Designing a nanobody against a Nocardia DUF4440 protein

Our target is a DUF4440 domain-containing protein from Nocardia, possibly a single domain of it: MPDTWSDPLDPVTEIEKAHALLATWLGSEAPRQIFDEFARTLHVAFTMVTIDGTTVDRAELLEGLPAARNSRPGLVIEISQARILVGTAELVVVRFLERHRLADAHTDRSVTAVLSVDEVRGFSWRALQETAVAD

Our starting nanobody, numbered sequentially along the chain, is: EVQLVESGGGVVQPGGSLRLSCAASGSIPYVDLMAWYRQAPGKQRELVALIFSSGSTSSADSVKGRFTISRVNAKDTVYLQMNSLRPEDTALYYCYMDTLSFPLLRDYWGQGTLVTVSS

In silico complex, binder last:
């Protein structure tokens, strides 16, 4: 058991980074670099299941994001309650709460995600599923 | 194709009240955000108030305490209760709804309803 696990490949840091990129894209007149950096977080075989039960792949996601630029001006995404469910040398399964905040208002979703681990690239998002959280 | 239909606009004297309504013409699978925007002549469109499906709301500072947004999720309907109206509230008011199928955003806009506040 590594007692001194000090790894720049922290899955929680990756989760926060990817969502900060997404929030910047959706919440401002962000430059194209933000879109490109977000796209690079996604595994080539990425898929997700949205809160309405729709399955979306990487191509569909990236085709839709340009139209969503600054669609939620001022959006902040806050990650909390992150828990590693399974960790291997090749994959990490995580669960976290994803809060979307617009000024005084918020809405939450619970996310289970699979991150691929790559020695060269760090993490890439392999899959995720979102569930709406009722207040 | 689903359309948003606003109603409730009109002419009112300062200090008066109006209630705007907006309903979708058909079913939208999951509406997360509903909002009202307004555009006065010669100005940019601005957010007035928003409400998430959770019931959580936010309003522009210029209308806080005077305007209240509400929604009926089962009917894909949003309302704006406007009290203590002022001449500067004169604008075309637009209904907005979107789905929160991140990262796929599907948004819907109404055609607008005119509110005129004149002394």
């Amino acid at each position: 058991m590594p007692d001194t696990w000090s790894d720049p490949l922290d899955p929680v840091t990756e989760i926060e980074k990817a969502h900060a990129l997404l929030a910047t894209w959706l919440g401002s007149e962000a430059p194209r670099q933000i879109f490109d950096e977000f796209a690079r977080t996604l595994h080539v075989a990425f898929t997700m299941v949205t809160i309405d039960g729709t399955t979306v792949d990487r191509a569909e996601l990236l085709e839709g994001l340009p139209a969503a630029r600054n669609s939620r001006p001022g959006l902040v995404i806050e990650i909390s309650q992150a828990r590693i469910l399974v960790g291997t040398a090749e994959l990490v399964v995580v669960r976290f709460l994803e809060r979307h905040r617009l000024a005084d208002a918020h809405t939450d979703r619970s996310v289970t995600a699979v991150l691929s681990v790559d020695e060269v690239r760090g993490f890439s998002w392999r899959a995720l599923q979102e569930t709406a959280v009722a207040d | 194709e689903v359309q948003l239909v606003e109603s409730g606009g009109g002419v009112v004297q300062p200090g008066g009240s109006l209630r705007l309504s907006c309903a979708a013409s058909g079913s939208i699978p999951y509406v997360d955000l509903m909002a009202w925007y307004r555009q006065a002549p010669g100005k940019q469109r601005e957010l007035v108030a928003l409400i998430f499906s959770s019931g959580s709301t936010s309003s522009a500072d210029s209308v806080k305490g005077r305007f209240t947004i509400s929604r009926v999720n089962a009917k894909d309907t949003v309302y704006l209760q406007m009290n203590s109206l002022r001449p500067e509230d004169t604008a075309l008011y637009y209904c907005y709804m979107d789905t929160l199928s991140f990262p796929l955003l599907r948004d819907y806009w109404g055609q607008g309803t005119l509110v005129t506040v004149s002394s």

Every structure and binding effect here is computed, and none is measured.

We begin with Met34→Ala + Ser54→Asn + Thr99→Ser, and by the model this mutant is more likely to bind. In CDR2, Asn54 keeps the serine's hydrogen bond to the backbone of target His106 and also rests against target Thr107. Neither Ala34 nor Ser99 makes a steady contact. Elsewhere, binder Asp32 gains a salt bridge to target Arg109, while binder Phe102 leaves target Leu26. We cannot divide the credit, and all three mutations enter the baseline.

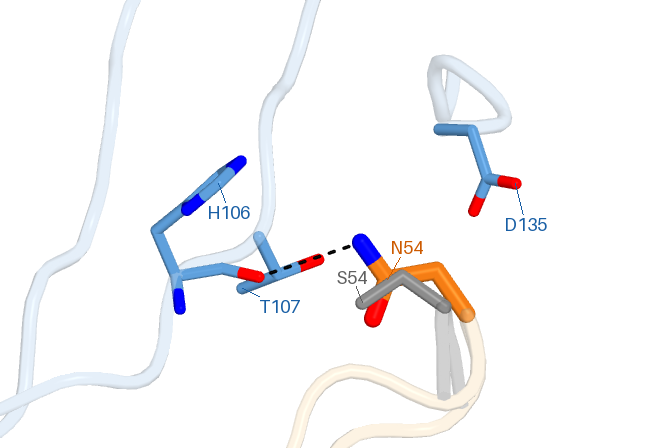
Ser54→Asn beside target His106, Thr107 and Asp135, with the old side chain gray, the new one orange and target residues blue. Here and below, any dashes link polar atoms that lie close in one sampled model; the text counts only contacts that most of the models share.

Next comes Asp32→Tyr + Asn54→Lys + Ser56→Val, which the model finds far less likely to bind. It cannot place this mutant reliably, so we can only ask what is given up. Asp32 in CDR1 pairs with target Arg72 and Arg109, and tyrosine has no charge to offer them. Asn54 and Ser56 both hydrogen-bond to the backbone of target His106, which a valine side chain cannot do. Any of these changes could matter.

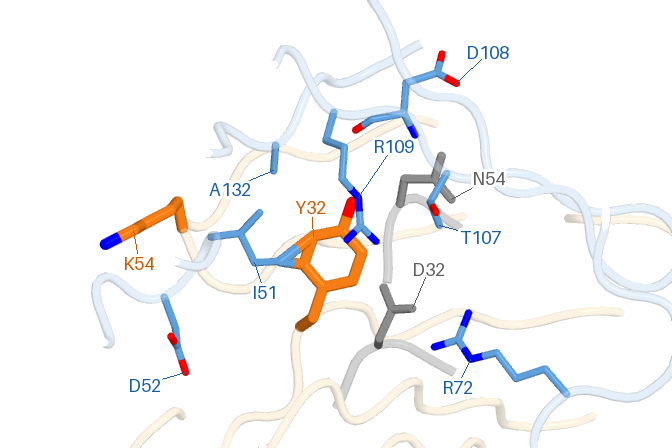
Asp32→Tyr and Asn54→Lys, with target Arg72, Thr107 and Arg109.

With Ser58→Arg + Leu104→Tyr + Leu105→Ile, the nanobody is less likely to bind, by the model. Ser58 hydrogen-bonds to the backbone of target Asp104. We might expect an arginine to pair with that acid, but it lies against target Ala103, and the salt bridge from framework Lys64 to Asp104 disappears. In CDR3, Tyr104 only grazes the target, and Ile105 trades target Ala68 and Ser71 for Leu26. We keep the baseline.

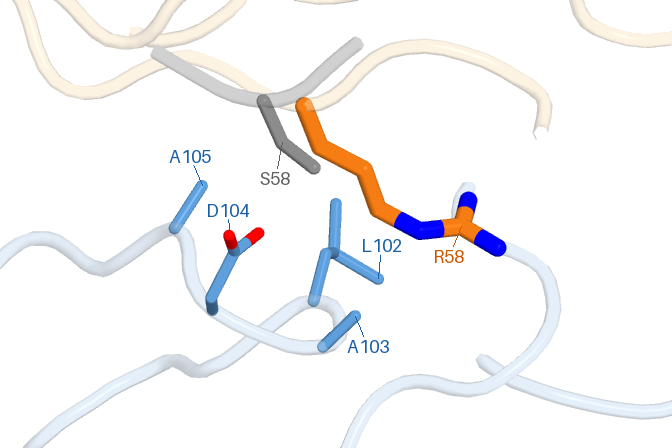
Ser58→Arg near target Ala103 and Asp104.

Leu104→Phe on its own leaves the predicted chance of binding about the same. The leucine lies against target Gly64, whereas the ring finds no steady partner, and binder Leu105 slips off target Ser71. In this arrangement of CDR3, a larger hydrophobic side chain apparently has nothing extra to cover, so the leucine stays.

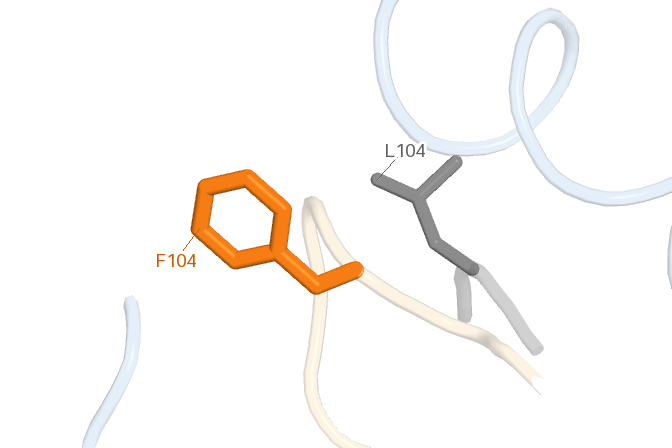
Leu104→Phe, with the old binder laid onto the new pose and no target residue near enough to draw.

For Arg106→Lys, the model says binding is about as likely as before. Neither side chain holds a steady contact from this CDR3 position, and the positive charge is preserved. Binder Phe102 picks up target Leu22, to no evident benefit, and the baseline stands.

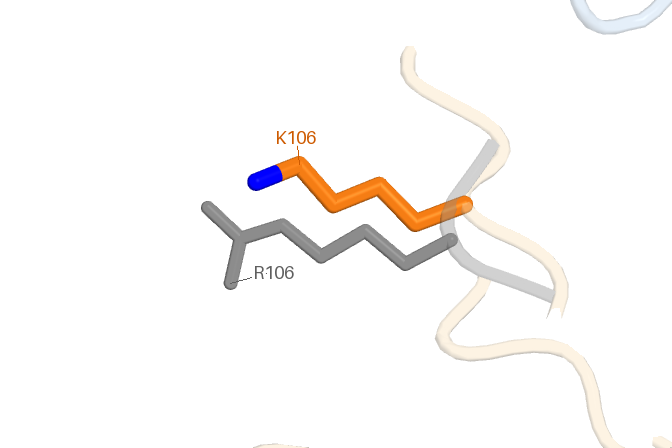
Arg106→Lys, with no target residue close enough to show.

Now take Phe52→Leu, which the model rates about equally likely to bind. Phe52 in CDR2 covers target Leu102, Ala105, His106 and Thr107, and the leucine keeps all but Leu102. Some other contacts go too, including the bridge from binder Asp32 to target Arg109. This patch seems to accept a hydrophobic side chain without a ring, but with nothing gained we retain Phe52.

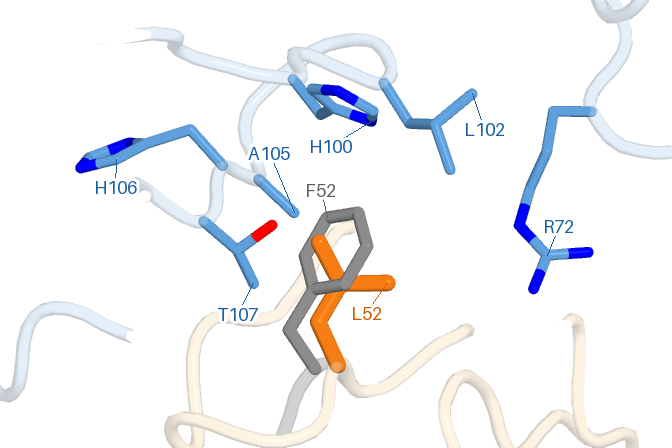
Phe52→Leu against target Leu102, Ala105, His106 and Thr107.

Pro29→Ile + Thr57→Trp + Tyr96→Asn comes out no more and no less likely to bind in the model. Ile29 sits closer against target Asp52 than the proline does. Trp57, for all its bulk, only brushes target Asp104 and Ala105, as the threonine does, and Asn96 loses a faint contact with target Ser71. These positions appear to lie at the rim, and none of the mutations is kept.

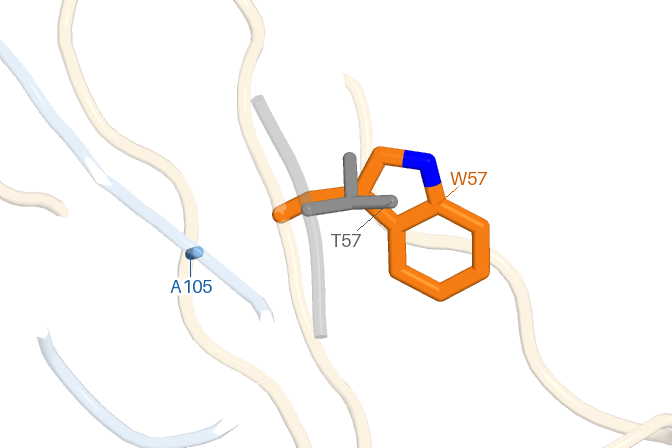
Thr57→Trp near target Ala105.

Then we have Leu100→Gly, and the model makes it more likely to bind. Glycine gives up the leucine's packing on target Leu26 and Arg72 but keeps the backbone hydrogen bond to target Arg109. Binder Phe102 now takes over Leu26 and Arg72, and binder Tyr30 meets target Asp52, although Leu105 loses its contacts. Perhaps the extra room and flexibility let this version of CDR3 settle better. Gly100 joins the baseline.

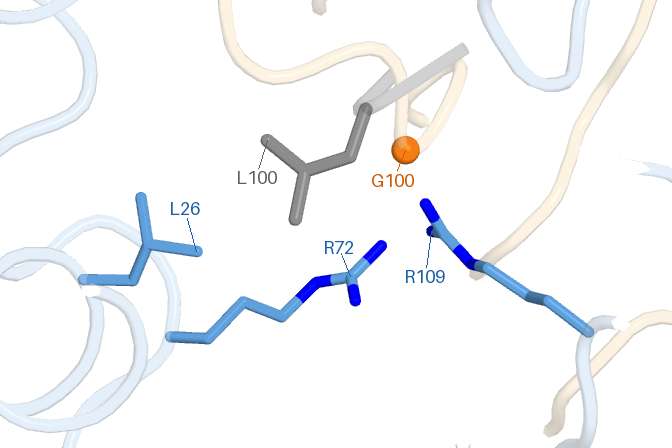
Leu100→Gly with target Leu26, Arg72 and Arg109.

The mutant Phe52→Trp + Phe102→Thr + Leu104→Phe is, by the model, about as likely to bind as this new baseline. Trp52 spreads farther, reaching target Arg72, His100 and Arg101 and hydrogen-bonding to the backbone of Ala105. Thr102 swaps the ring's packing for a more polar setting, with hydrogen bonds to target Glu98, Arg109 and Glu130. Phe104 touches target Val56, as the leucine now does. However, binder Lys64 and Arg106 lose their salt bridges, so gains and losses may cancel. The baseline is unchanged.

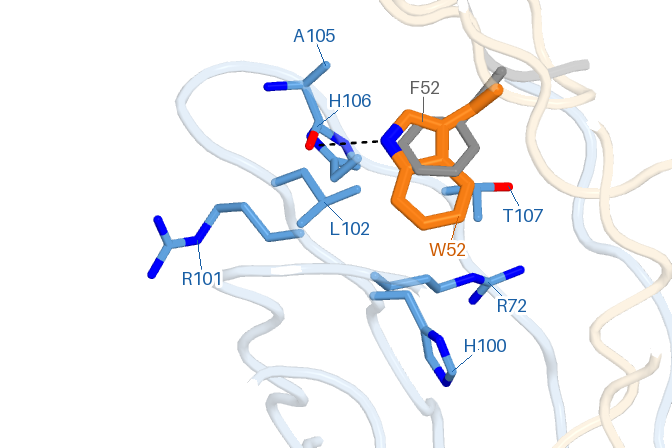
Phe52→Trp with target Arg72, His100 to Leu102 and Ala105 to Thr107.

Ser101→Leu makes the nanobody neither more nor less likely to bind, according to the model. A hydrogen bond from this CDR3 serine to target Thr50 gives way to packing on target Ile51 and Asp52, while binder Asp32 loses its bridge to target Arg109. It looks like an even trade of polar for nonpolar contact, and the serine stays.

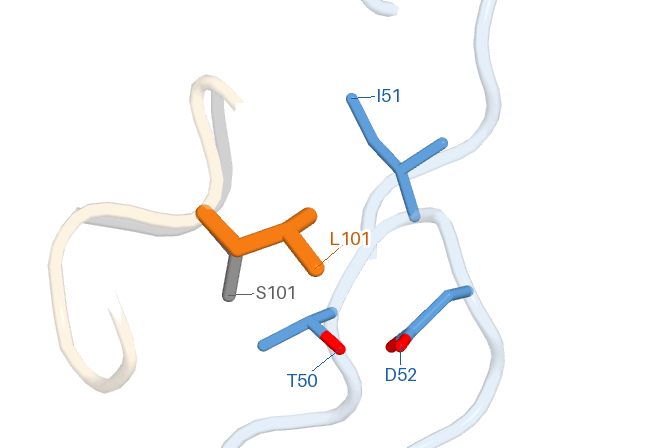
Ser101→Leu beside target Thr50, Ile51 and Asp52.

What about Asn54→Arg + Ser56→Lys + Gly100→Pro? By the model, it is much less likely to bind. The nanobody shifts on the target, and both CDR2 hydrogen bonds to the backbone of target His106 vanish. Lys56 forms a salt bridge with target Asp135, but Arg54 hardly reaches the surface. Pro100, which has no backbone NH, lies on target Ile51, and the bond to target Arg109 is gone. A new charge pair seems poor compensation for these anchors, and we set the mutant aside.

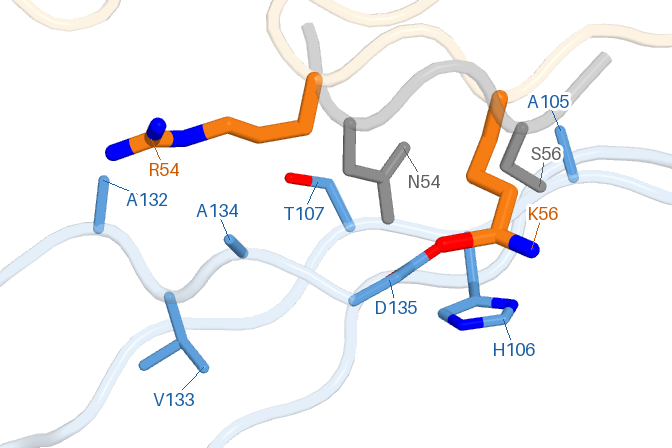
Asn54→Arg and Ser56→Lys near target His106, Thr107 and Asp135.

Phe52→Pro + Ser56→Thr + Phe102→Val is far less likely to bind in the model, which finds no convincing placement for it. The baseline's rings at 52 and 102 lie on the target's Leu102 patch and around its Leu26, respectively. Each has been replaced before without a predicted penalty, so ring loss alone is a weak explanation. Proline may distort the CDR2 backbone, though we cannot separate that from the other mutations. Nothing carries forward.

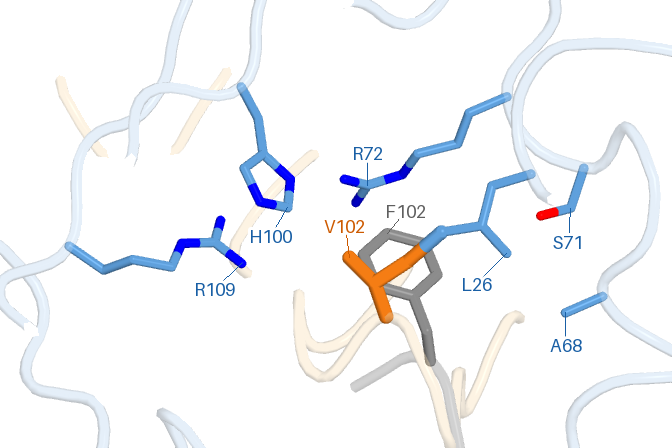
Phe102→Val with target Leu26, Ala68 and Arg72.

For Leu50→Tyr + Thr57→Ser + Phe102→Ile, the model makes binding much less likely. Yet Tyr50 keeps the leucine's contact with target Leu102 and adds a hydrogen bond to its backbone. Ser57 remains marginal, and Ile102 still touches target Leu26 and Arg72, losing Ala68. These modest changes in contact do not explain so large a drop. The baseline holds.

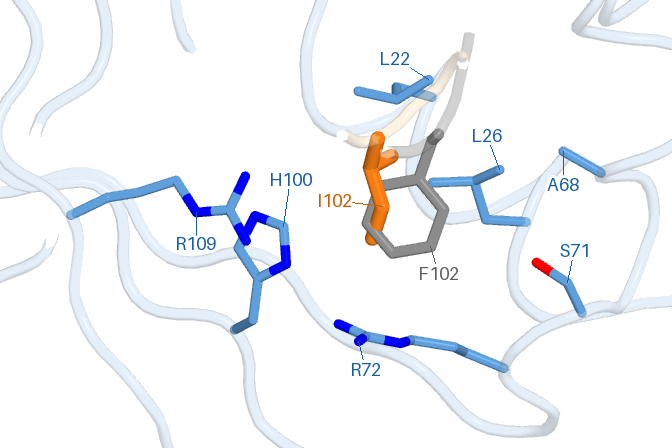
Phe102→Ile among target Leu22, Leu26, Ala68 and Arg72.

Our next mutant, Gly100→Leu + Pro103→Gly + Leu104→Phe, is more likely to bind, by the model. Leu100 returns to target Leu26 and Arg72, adds His100 and keeps the backbone bond to Arg109. Gly103 gives up the proline's packing on target Thr50 and Leu61, while Phe104 covers target Met48, Val56 and Leu61. Binder Ser101 gains hydrogen bonds to target Glu130 and the backbone of Ile51, and binder Phe102 moves off Leu26 into a largely hydrophobic pocket.

Notice that removing Leu100 helps earlier, and Phe104 alone changes little. Replacing rigid proline with glycine plausibly lets the loop use these side chains differently, but no mutant tests Gly103 alone. The three together become the baseline.

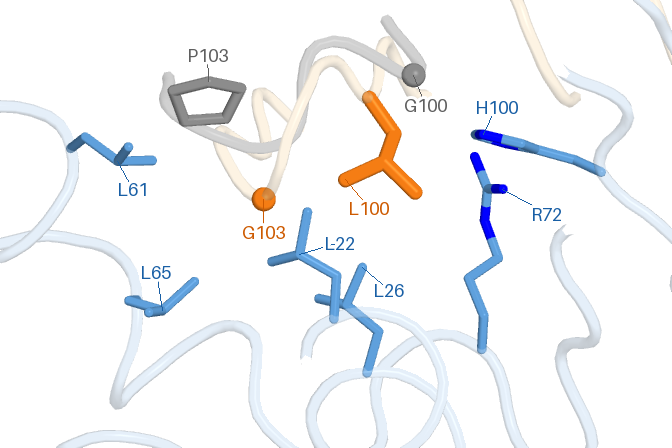
Pro103→Gly and Gly100→Leu with target Leu26, Leu61, Leu65 and Arg72, the old binder laid onto the new pose.

We meet Arg106→Lys again on this baseline, and the model calls it about equally likely to bind. This time the arginine has partners, a salt bridge to target Asp52 and a hydrogen bond to target Thr54, and lysine preserves both. Either long, positive side chain seems to serve, so Arg106 remains.

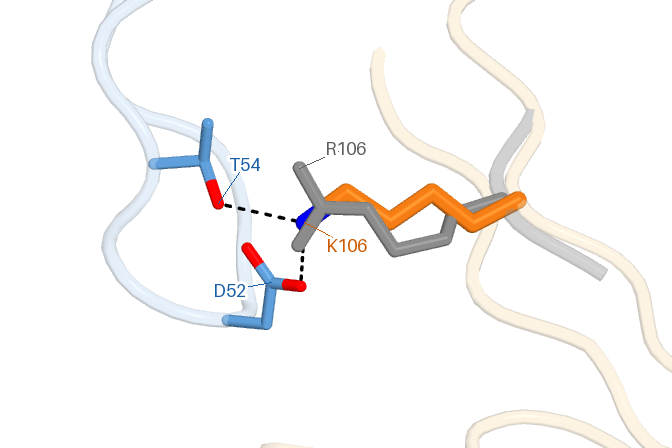
Arg106→Lys with target Asp52 and Thr54.

Asp98→Trp leaves the nanobody far less likely to bind, by the model. The CDR3 aspartate forms a salt bridge with target Arg72, and tryptophan can lie against that arginine but cannot balance its charge. The nanobody shifts, and binder Tyr30, Asn54 and Ser99 lose contacts. With only one mutation we can assign the effect to this position, though lost charge and added bulk may both contribute. We keep Asp98.

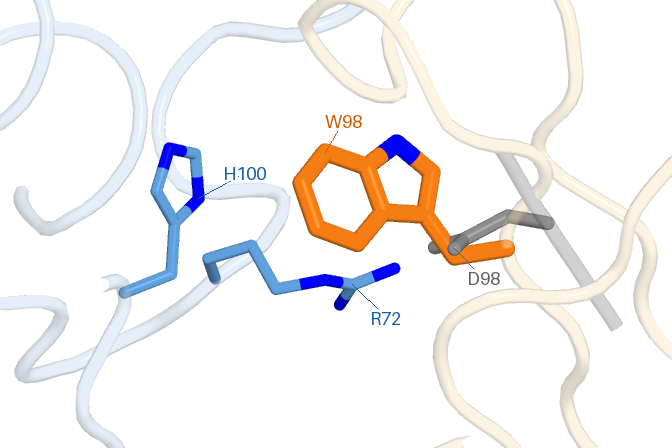
Asp98→Trp beside target Arg72 and His100.

Our best design is therefore the baseline carrying Met34→Ala + Ser54→Asn + Thr99→Ser + Pro103→Gly + Leu104→Phe. The model places it confidently and finds it far more likely to bind than the starting nanobody. Its sequence is: EVQLVESGGGVVQPGGSLRLSCAASGSIPYVDLAAWYRQAPGKQRELVALIFSNGSTSSADSVKGRFTISRVNAKDTVYLQMNSLRPEDTALYYCYMDSLSFGFLRDYWGQGTLVTVSS

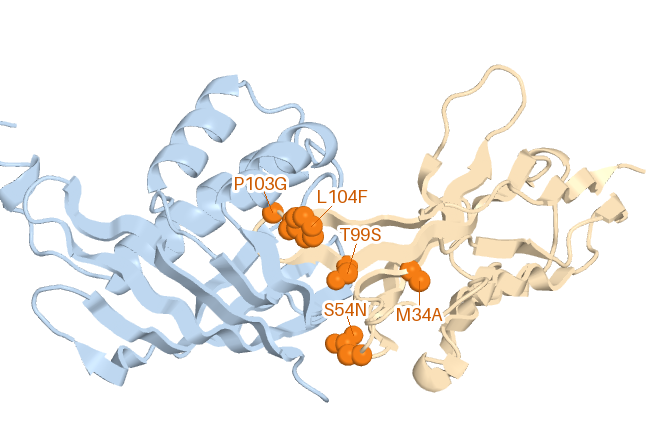
The whole final complex, with the target pale blue, the binder pale orange and side chains that differ from the start as orange spheres.

So what does this target want? The predictions favor acidic side chains facing its arginines: binder Asp98 for Arg72, and probably Asp32 for Arg72 and Arg109. In CDR2, they favor a hydrophobic residue at 52, with small polar residues at 54 and 56 bonding to the backbone of target His106. Positive residues at binder 64 and 106 meet target Asp104 and Asp52.

In CDR3, the predictions favor Leu100, Gly103 and Phe104 as a set, with the backbone of position 100 bonded to target Arg109. In that arrangement, binder Phe104 covers target Met48, Val56 and Leu61, and binder Phe102 sits among target His19, Leu22, Phe38, Leu42, Phe46, Met48, Trp125 and Leu128.

The clearest thing to avoid is a bulky, uncharged replacement for binder Asp98. Long positive side chains at 54, 56 or 58, proline at 52 or 100, and tyrosine at 32 or 50 also appear in mutants predicted to bind less well, though always alongside other mutations.